Substitutions in a minibinder against a PaaI family thioesterase

The target is a PaaI family thioesterase from Gemmatimonadetes.

Target sequence: MSEALQERYAPESICFGCGPANPEGLRLRSFPAADDGHEVVAEWTPGPNHRSFPGMLNGGIIGTLLDCQCNWCAAHYFMRTRGLDHPPVTVTAEYTVRLRKPTPSDGPLQLRARIAEAGERKVVVEAELLSGGECTATCSGTFVAIKEGHLAHGTR

Starting binder sequence: NDDYDDEGDNGLRARVFLLDEKGKQLRYKYYRGPKDPIRNMLDVLEKHKKDKRIVRAILKVSR

Backbone model:
């Protein structure tokens, strides 16, 4: 089985969105998708406790998934471009989620995120949520690498 | 977000990389549906013209 970024670099994380060690969390699993380290993808399937209305995924759950996907895109980008063995800690400076249309809660969803712009410590990440090939939500955010070269923890 | 809206998207992608003398990526910009990728690269260079660490620019154009 292929190993997700969260499993490889944050196996003890209890983050609600993507922590592998949180049995009550969403456990988002993100994978590199482009050779240059600028893109990550994920697939995630809603459970019964994630609904807003019958058959519809809660907007807050969508926001959580997109925030984590973007942060892992940023962290992976910085690890790759700085030549590190472990991603640095990133923090969300801001992000905007746009709920374009209802997201069904009865099947798998795909997430994609890519670097839209990058400076030395700051990146803009753009992401989308897809259901059945249709984009139902988008995200754009700014993420900042903090200056801590040897953090053994402090990821999602 | 531009990735959601395919209106005006010609199917091309442009990526601009500005590097230092050691090959470290200092700046990056992604363009969806670029009309003039060379102009896009020149705009990124102009925006960062005071950063004397920049010694190389790479433009990659793809589908």
């Amino acid at each position: 089985m292929s190993e997700a970024l969260q499993e490889r670099y944050a196996p003890e994380s209890i983050c609600f969105g993507c922590g592998p060690a949180n049995p009550e969390g969403l456990r988002l699993r993100s994978f590199p998708a482009a050779d240059d380290g600028h893109e990550v993808v994920a697939e995630w399937t809603p459970g019964p406790n994630h609904r807003s209305f019958p058959g519809m995924l809660n907007g807050g759950i969508i926001g959580t998934l997109l925030d984590c996907q973007c942060n892992w895109c940023a962290a992976h980008y910085f690890m790759r471009t700085r030549g590190l063995d472990h991603p640095p800690v990133t923090v969300t400076a801001e992000y905007t989620v746009r709920l374009r249309k209802p997201t069904p809660s009865d099947g798998p969803l795909q997430l994609r995120a890519r670097i839209a712009e990058a400076g030395e410590r700051k990146v803009v990440v753009e992401a989308e949520l897809l259901s059945g090939g249709e984009c139902t939500a988008t995200c754009s955010g700014t993420f900042v690498a903090i200056k801590e070269g040897h953090l053994a923890h402090g990821t999602r | 977000n531009d990735d959601y809206d395919d209106e005006g998207d010609n199917g091309l992608r442009a990526r601009v990389f500005l590097l230092d003398e050691k090959g470290k990526q200092l700046r990056y910009k992604y363009y969806r549906g670029p009309k003039d990728p060379i102009r896009n690269m020149l705009d990124v260079l102009e925006k960062h013209k005071k950063d004397k660490r920049i010694v190389r620019a790479i433009l990659k154009v793809s589908r």

Every structure and every effect on binding described here is computed, not measured.

Design 1 makes the substitution R27Y in the starting binder, the first incumbent, and is expected to leave binding about unchanged. On the binder's second strand, R27 only grazes target A118, G119 and E120. The tyrosine rests against target G119 to no evident benefit and is not kept.

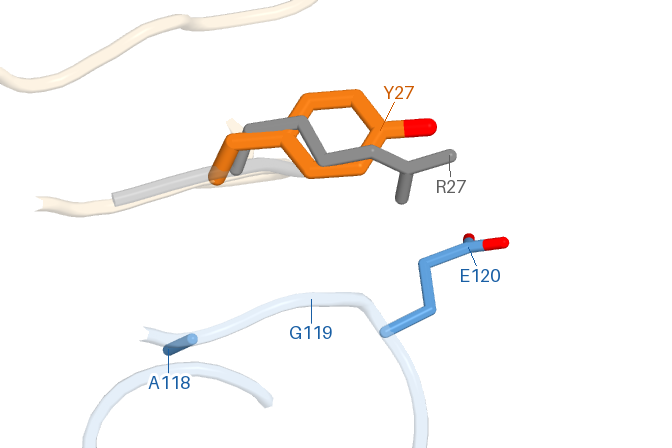
R27Y beside target A118, G119 and E120, with the old side chain gray, the new one orange and target residues blue. The close-ups each come from a single predicted structure, whose polar contacts are dashed; only those that persist from model to model count as bonds in the text.

Design 2 combines Y4Q and Y30D, with little expected effect. The binder's loop residue 4 gives up its packing against target R100, C135 and T138. On the second strand, D30 trades packing on target R114 for a salt bridge and keeps the backbone hydrogen bond to target A116. Binder R13 and R32 gain contacts with target E39 and R114, respectively, so gains may offset losses. The incumbent stays.

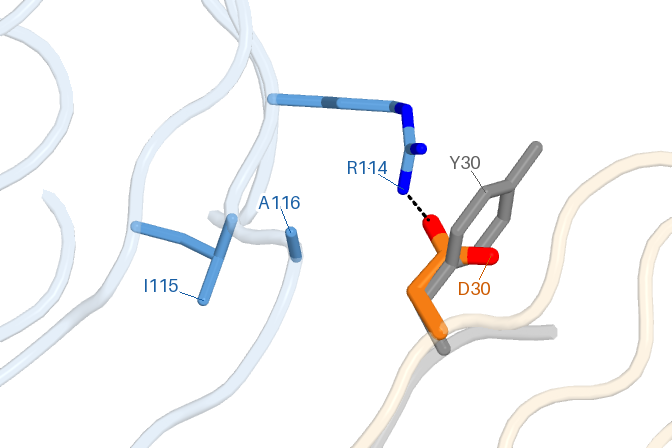
Y30D with target R114, I115 and A116.

In design 3, L26N and Y30D are expected to hurt binding greatly and are dropped. The binder cannot be placed reliably, so its new contacts are unknown. Since Y30D is tolerated in design 2, suspicion falls on L26N or the combination. Binder L26 hardly meets the target, but asparagine may support the second strand less well.

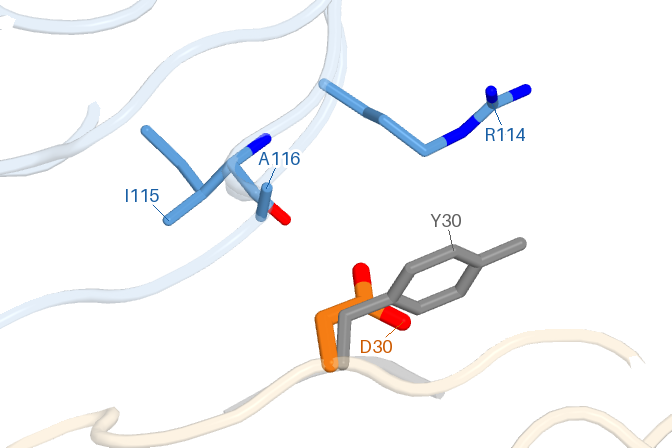
Y30D overlaid on the incumbent's pose, near target R114, I115 and A116.

Design 4, with N1S and R53P, is expected to bind much like the incumbent, which stays. Two binder loop contacts disappear: the hydrogen bond from N1 to the backbone of target C139, and the salt bridge from R53 to target E120. Binder R27 now packs against target G119. Neither lost contact appears essential in this background.

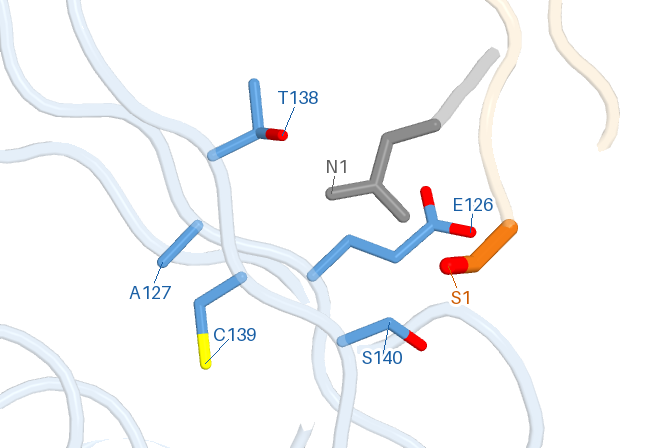
N1S with target E126, A127, T138, C139 and S140.

Design 5 pairs Q25V with L26R, which is expected to hurt, and neither is kept. In the incumbent, loop residue Q25 hydrogen-bonds to target H38 and Y77. The variant has no dependable model, but a valine side chain cannot form those bonds, a plausible source of the loss.

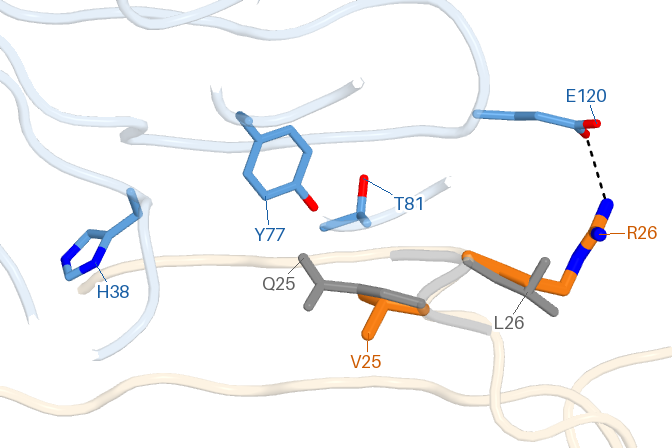
Q25V and L26R with target H38, Y77, T81 and E120.

L26R alone, in design 6, is expected to make little difference and is not adopted. Binder R26 and R27 both form salt bridges with target E120, while binder D51 comes near the same carboxylate and may offset them. This points to Q25V, alone or in combination, as the liability in design 5.

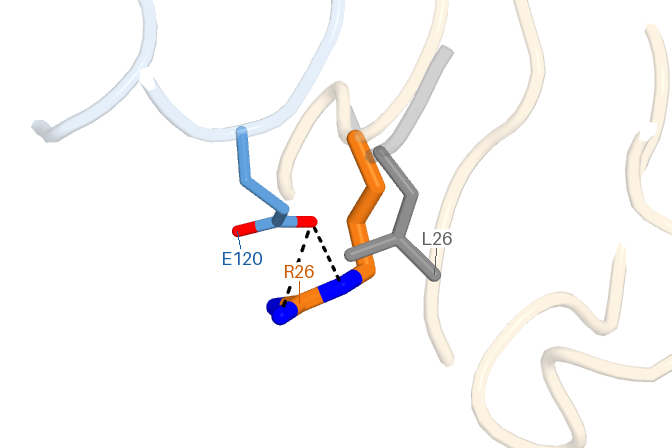
L26R beside target E120.

Design 7 carries Y28F and R53I and is expected to hurt binding, so the incumbent stands. Binder Y28, on the second strand, lies against target H38, I115 and A118 and shares a backbone hydrogen bond with A118. The pair removes its hydroxyl and the charge that meets target E120. No reliable complex emerges, and the two effects cannot be separated.

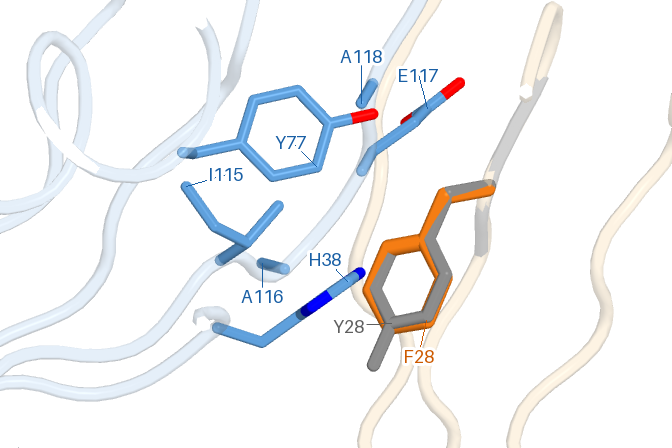
Y28F overlaid on the incumbent's pose, near target H38, Y77 and I115 through A118.

In design 8, Y28I by itself is expected to hurt severely and is discarded. The variant's placement is uncertain, but the loss belongs to this one position. A short, branched side chain probably cannot cover target H38 and I115 as the flat tyrosine ring does.

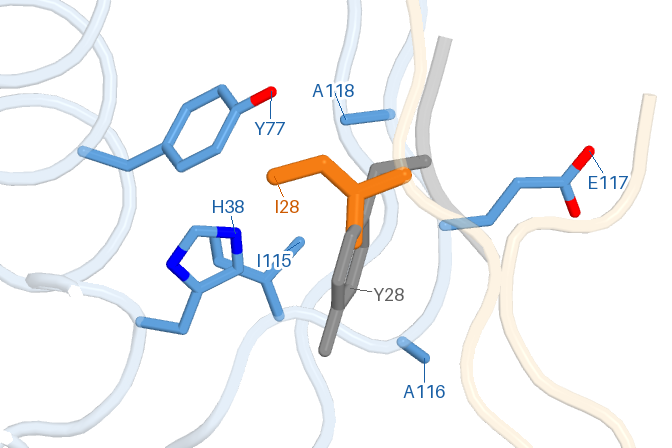
Y28I overlaid on the incumbent's pose, near target H38, Y77 and I115 through A118.

Design 9 introduces Q25E and Y30W, which are expected to help greatly, and it becomes the incumbent. Binder E25 retains the hydrogen bonds to target H38 and Y77 and extends its packing from Y77 to T81. Binder W30, like the tyrosine, lies against target R114 and A116 and keeps the backbone bond to A116. A carboxylate may accept stronger hydrogen bonds, and an indole may offer the arginine a broader face, but neither substitution can be credited separately.

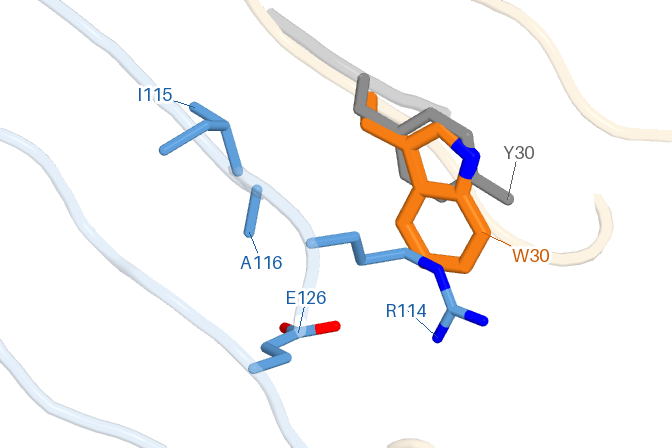
Y30W with target R114, I115, A116 and E126.

Design 10 adds Y4Q and L26A, which are expected to hurt considerably and are left out. In the incumbent, Y4 packs against target E128 and T138, whereas L26 only skims the surface. The variant yields no trustworthy arrangement. Lost loop packing or a less stable second strand could be responsible.

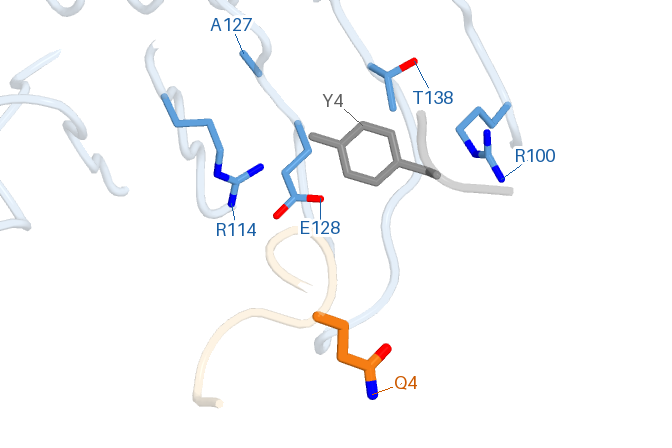
Y4Q overlaid on the incumbent's pose, near target R100, R114, A127, E128 and T138.

With L26Y and K47Y, design 11 is expected to hurt binding sharply, and the incumbent remains. K47, on the binder's first helix, forms a salt bridge with target E117 that tyrosine cannot make. Extra bulk at binder position 26 may also matter, though there is no reliable structure to show it.

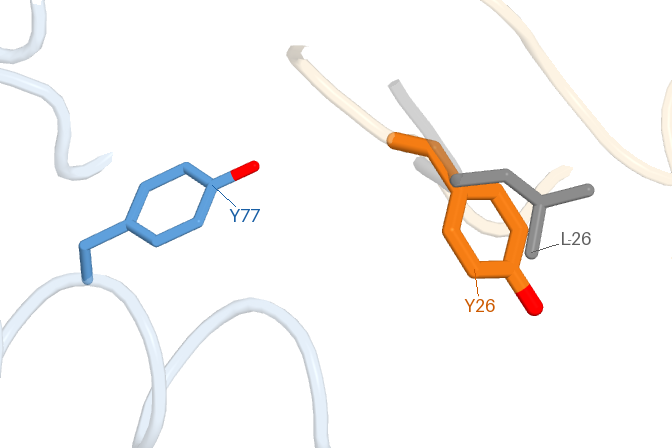
L26Y overlaid on the incumbent's pose, near target Y77.

Design 12 makes the substitution R27Y, which is expected to help and is carried forward. Where the arginine brushed target A118 through E120, the tyrosine hydrogen-bonds to target E117 and packs against E117 and A118. The same substitution is neutral in design 1, so its value appears to depend on binder E25, W30 or both.

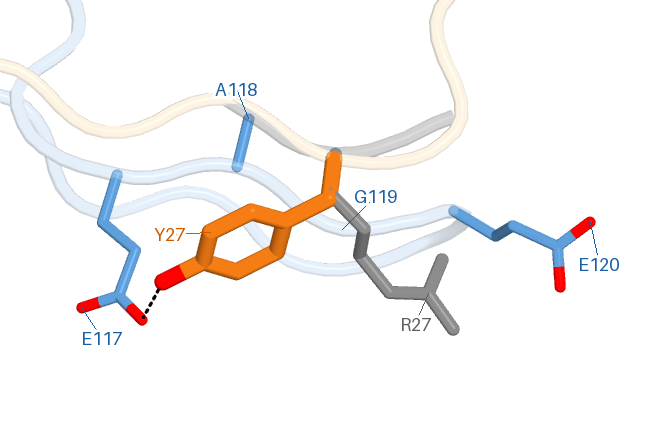
R27Y with target E117, A118, G119 and E120.

In design 13, L26H and Y28H are expected to hurt greatly and are not retained. Binder H26 gains a hydrogen bond to target E120, and H28 preserves the tyrosine's contacts with target H38, I115 and A118. Elsewhere, binder R15 loses its salt bridge to target D36 and approaches the like charge of target R114. That shift, or the smaller ring at position 28, may account for the loss.

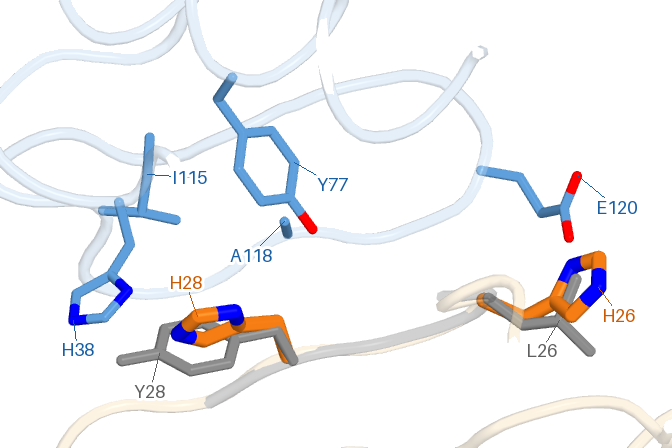
L26H and Y28H with target H38, Y77, I115, A118 and E120.

Design 14 brings in W30K and R53S, which are expected to hurt severely, leaving the incumbent in place. Its binding geometry is unresolved. Lysine would replace an aromatic face with a positive charge beside target R114, and serine cannot keep the salt bridge to target E120. Either could contribute.

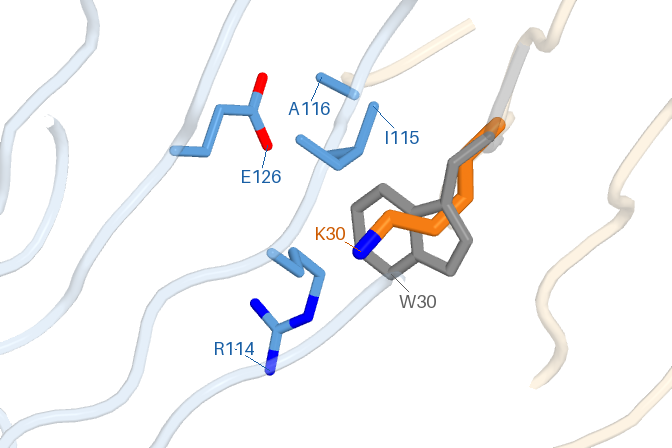
W30K overlaid on the incumbent's pose, near target R114, I115, A116 and E126.

Y28E and W30D, in design 15, are expected to hurt a great deal and are rejected. No dependable complex is obtained. The pair strips away the rings that cover target H38, I115, R114 and A116, and the added acids may be unwelcome near target E117 and E126.

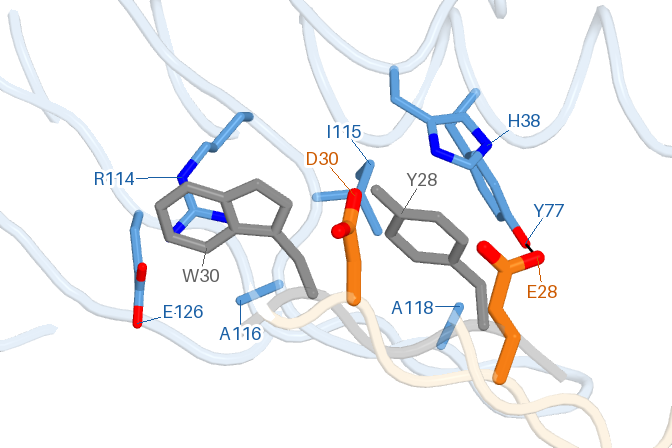
Y28E and W30D with target H38, Y77, R114, I115, A116, A118 and E126.

Design 16 joins L26H to R32F and is expected to hurt, so the incumbent holds. Binder H26 hydrogen-bonds to and packs against target E120. Farther along the strand, F32 makes no lasting contact, shedding both a repulsion from target R114 and a salt bridge to target E128. The lost bridge may outweigh the gains, but the contacts do not settle this.

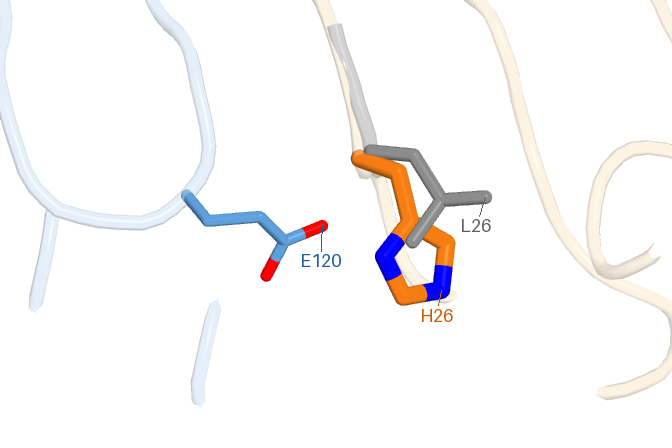
L26H beside target E120.

In design 17, R13E and V44Y are expected to help, and both enter the incumbent. On the binder's first helix, Y44 reaches target E117, which valine did not, adding a hydrogen bond and packing. Binder Y27 gives up E117 and settles against target G119. On the first strand, binder E13 only just reaches target R114, where its negative charge may suit better than arginine did. The share owed to each substitution is unknown.

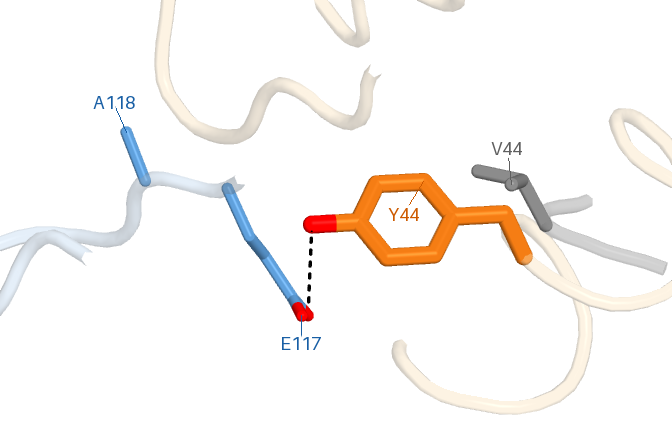
V44Y with target E117 and A118.

Design 18 contains D3L and R53G, which are expected to hurt greatly and are not kept. Binder loop position 3 has no persistent target contact before or after. G53 loses the salt bridge to target E120, and target E117 loses its hydrogen bond from binder Y44 and its salt bridge with binder K47. A more flexible glycine loop might let the helix shift, although D3L cannot be excluded.

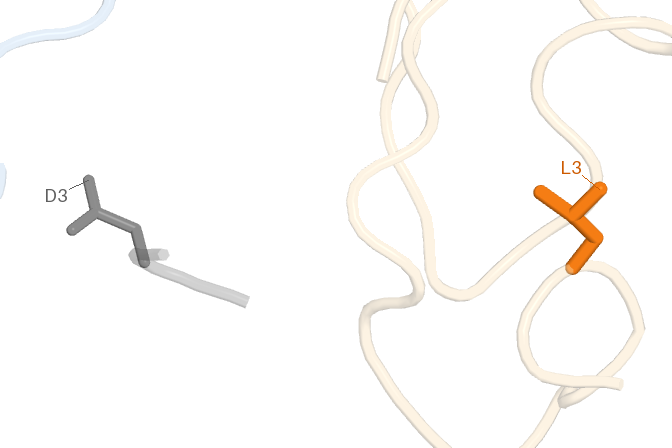
D3L with the incumbent overlaid on the variant's pose and no target residue close enough to draw.

The best overall is design 17, which carries R13E, Q25E, R27Y, Y30W and V44Y. It is predicted to bind far better than the starting binder, and its interface is modelled with confidence.

Final binder sequence: NDDYDDEGDNGLEARVFLLDEKGKELYYKWYRGPKDPIRNMLDYLEKHKKDKRIVRAILKVSR

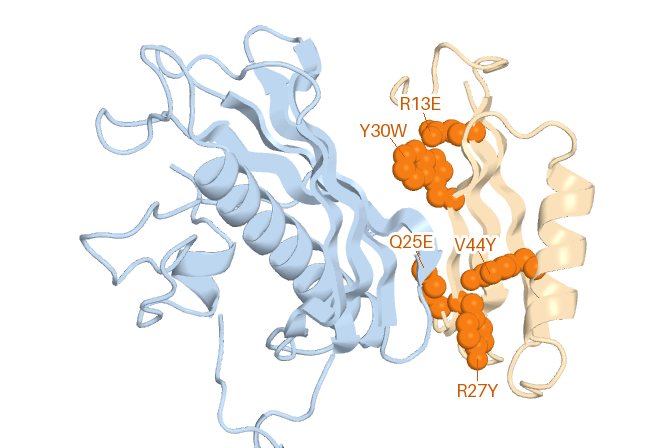
The final complex, with the target pale blue, the binder pale orange and side chains that differ from the start as orange spheres.

The predictions favor a binder strand that pairs with the target's strand, through backbone hydrogen bonds from positions 28 and 30 to target A118 and A116. Large aromatic side chains suit this strand: tyrosine at 28 against target H38 and I115, tryptophan at 30 against target R114 and A116, and, once E25 and W30 are present, tyrosine at 27. Binder position 25 favors a hydrogen-bonding partner for target H38 and Y77, with glutamate in the best design. Around this core, binder K29, Y44 and K47 engage target E117, while binder R15 and R53 pair with target D36 and E120.

The predictions disfavor replacing binder Y28, most clearly with isoleucine. Other cautions rest on paired substitutions and are less certain: avoid valine at 25, lysine at 30 and loss of K47. Binder R53 is safer retained, although one early design tolerates proline there. So is L26, despite its slight contact, since arginine alone is neutral and every pair that alters it is expected to hurt.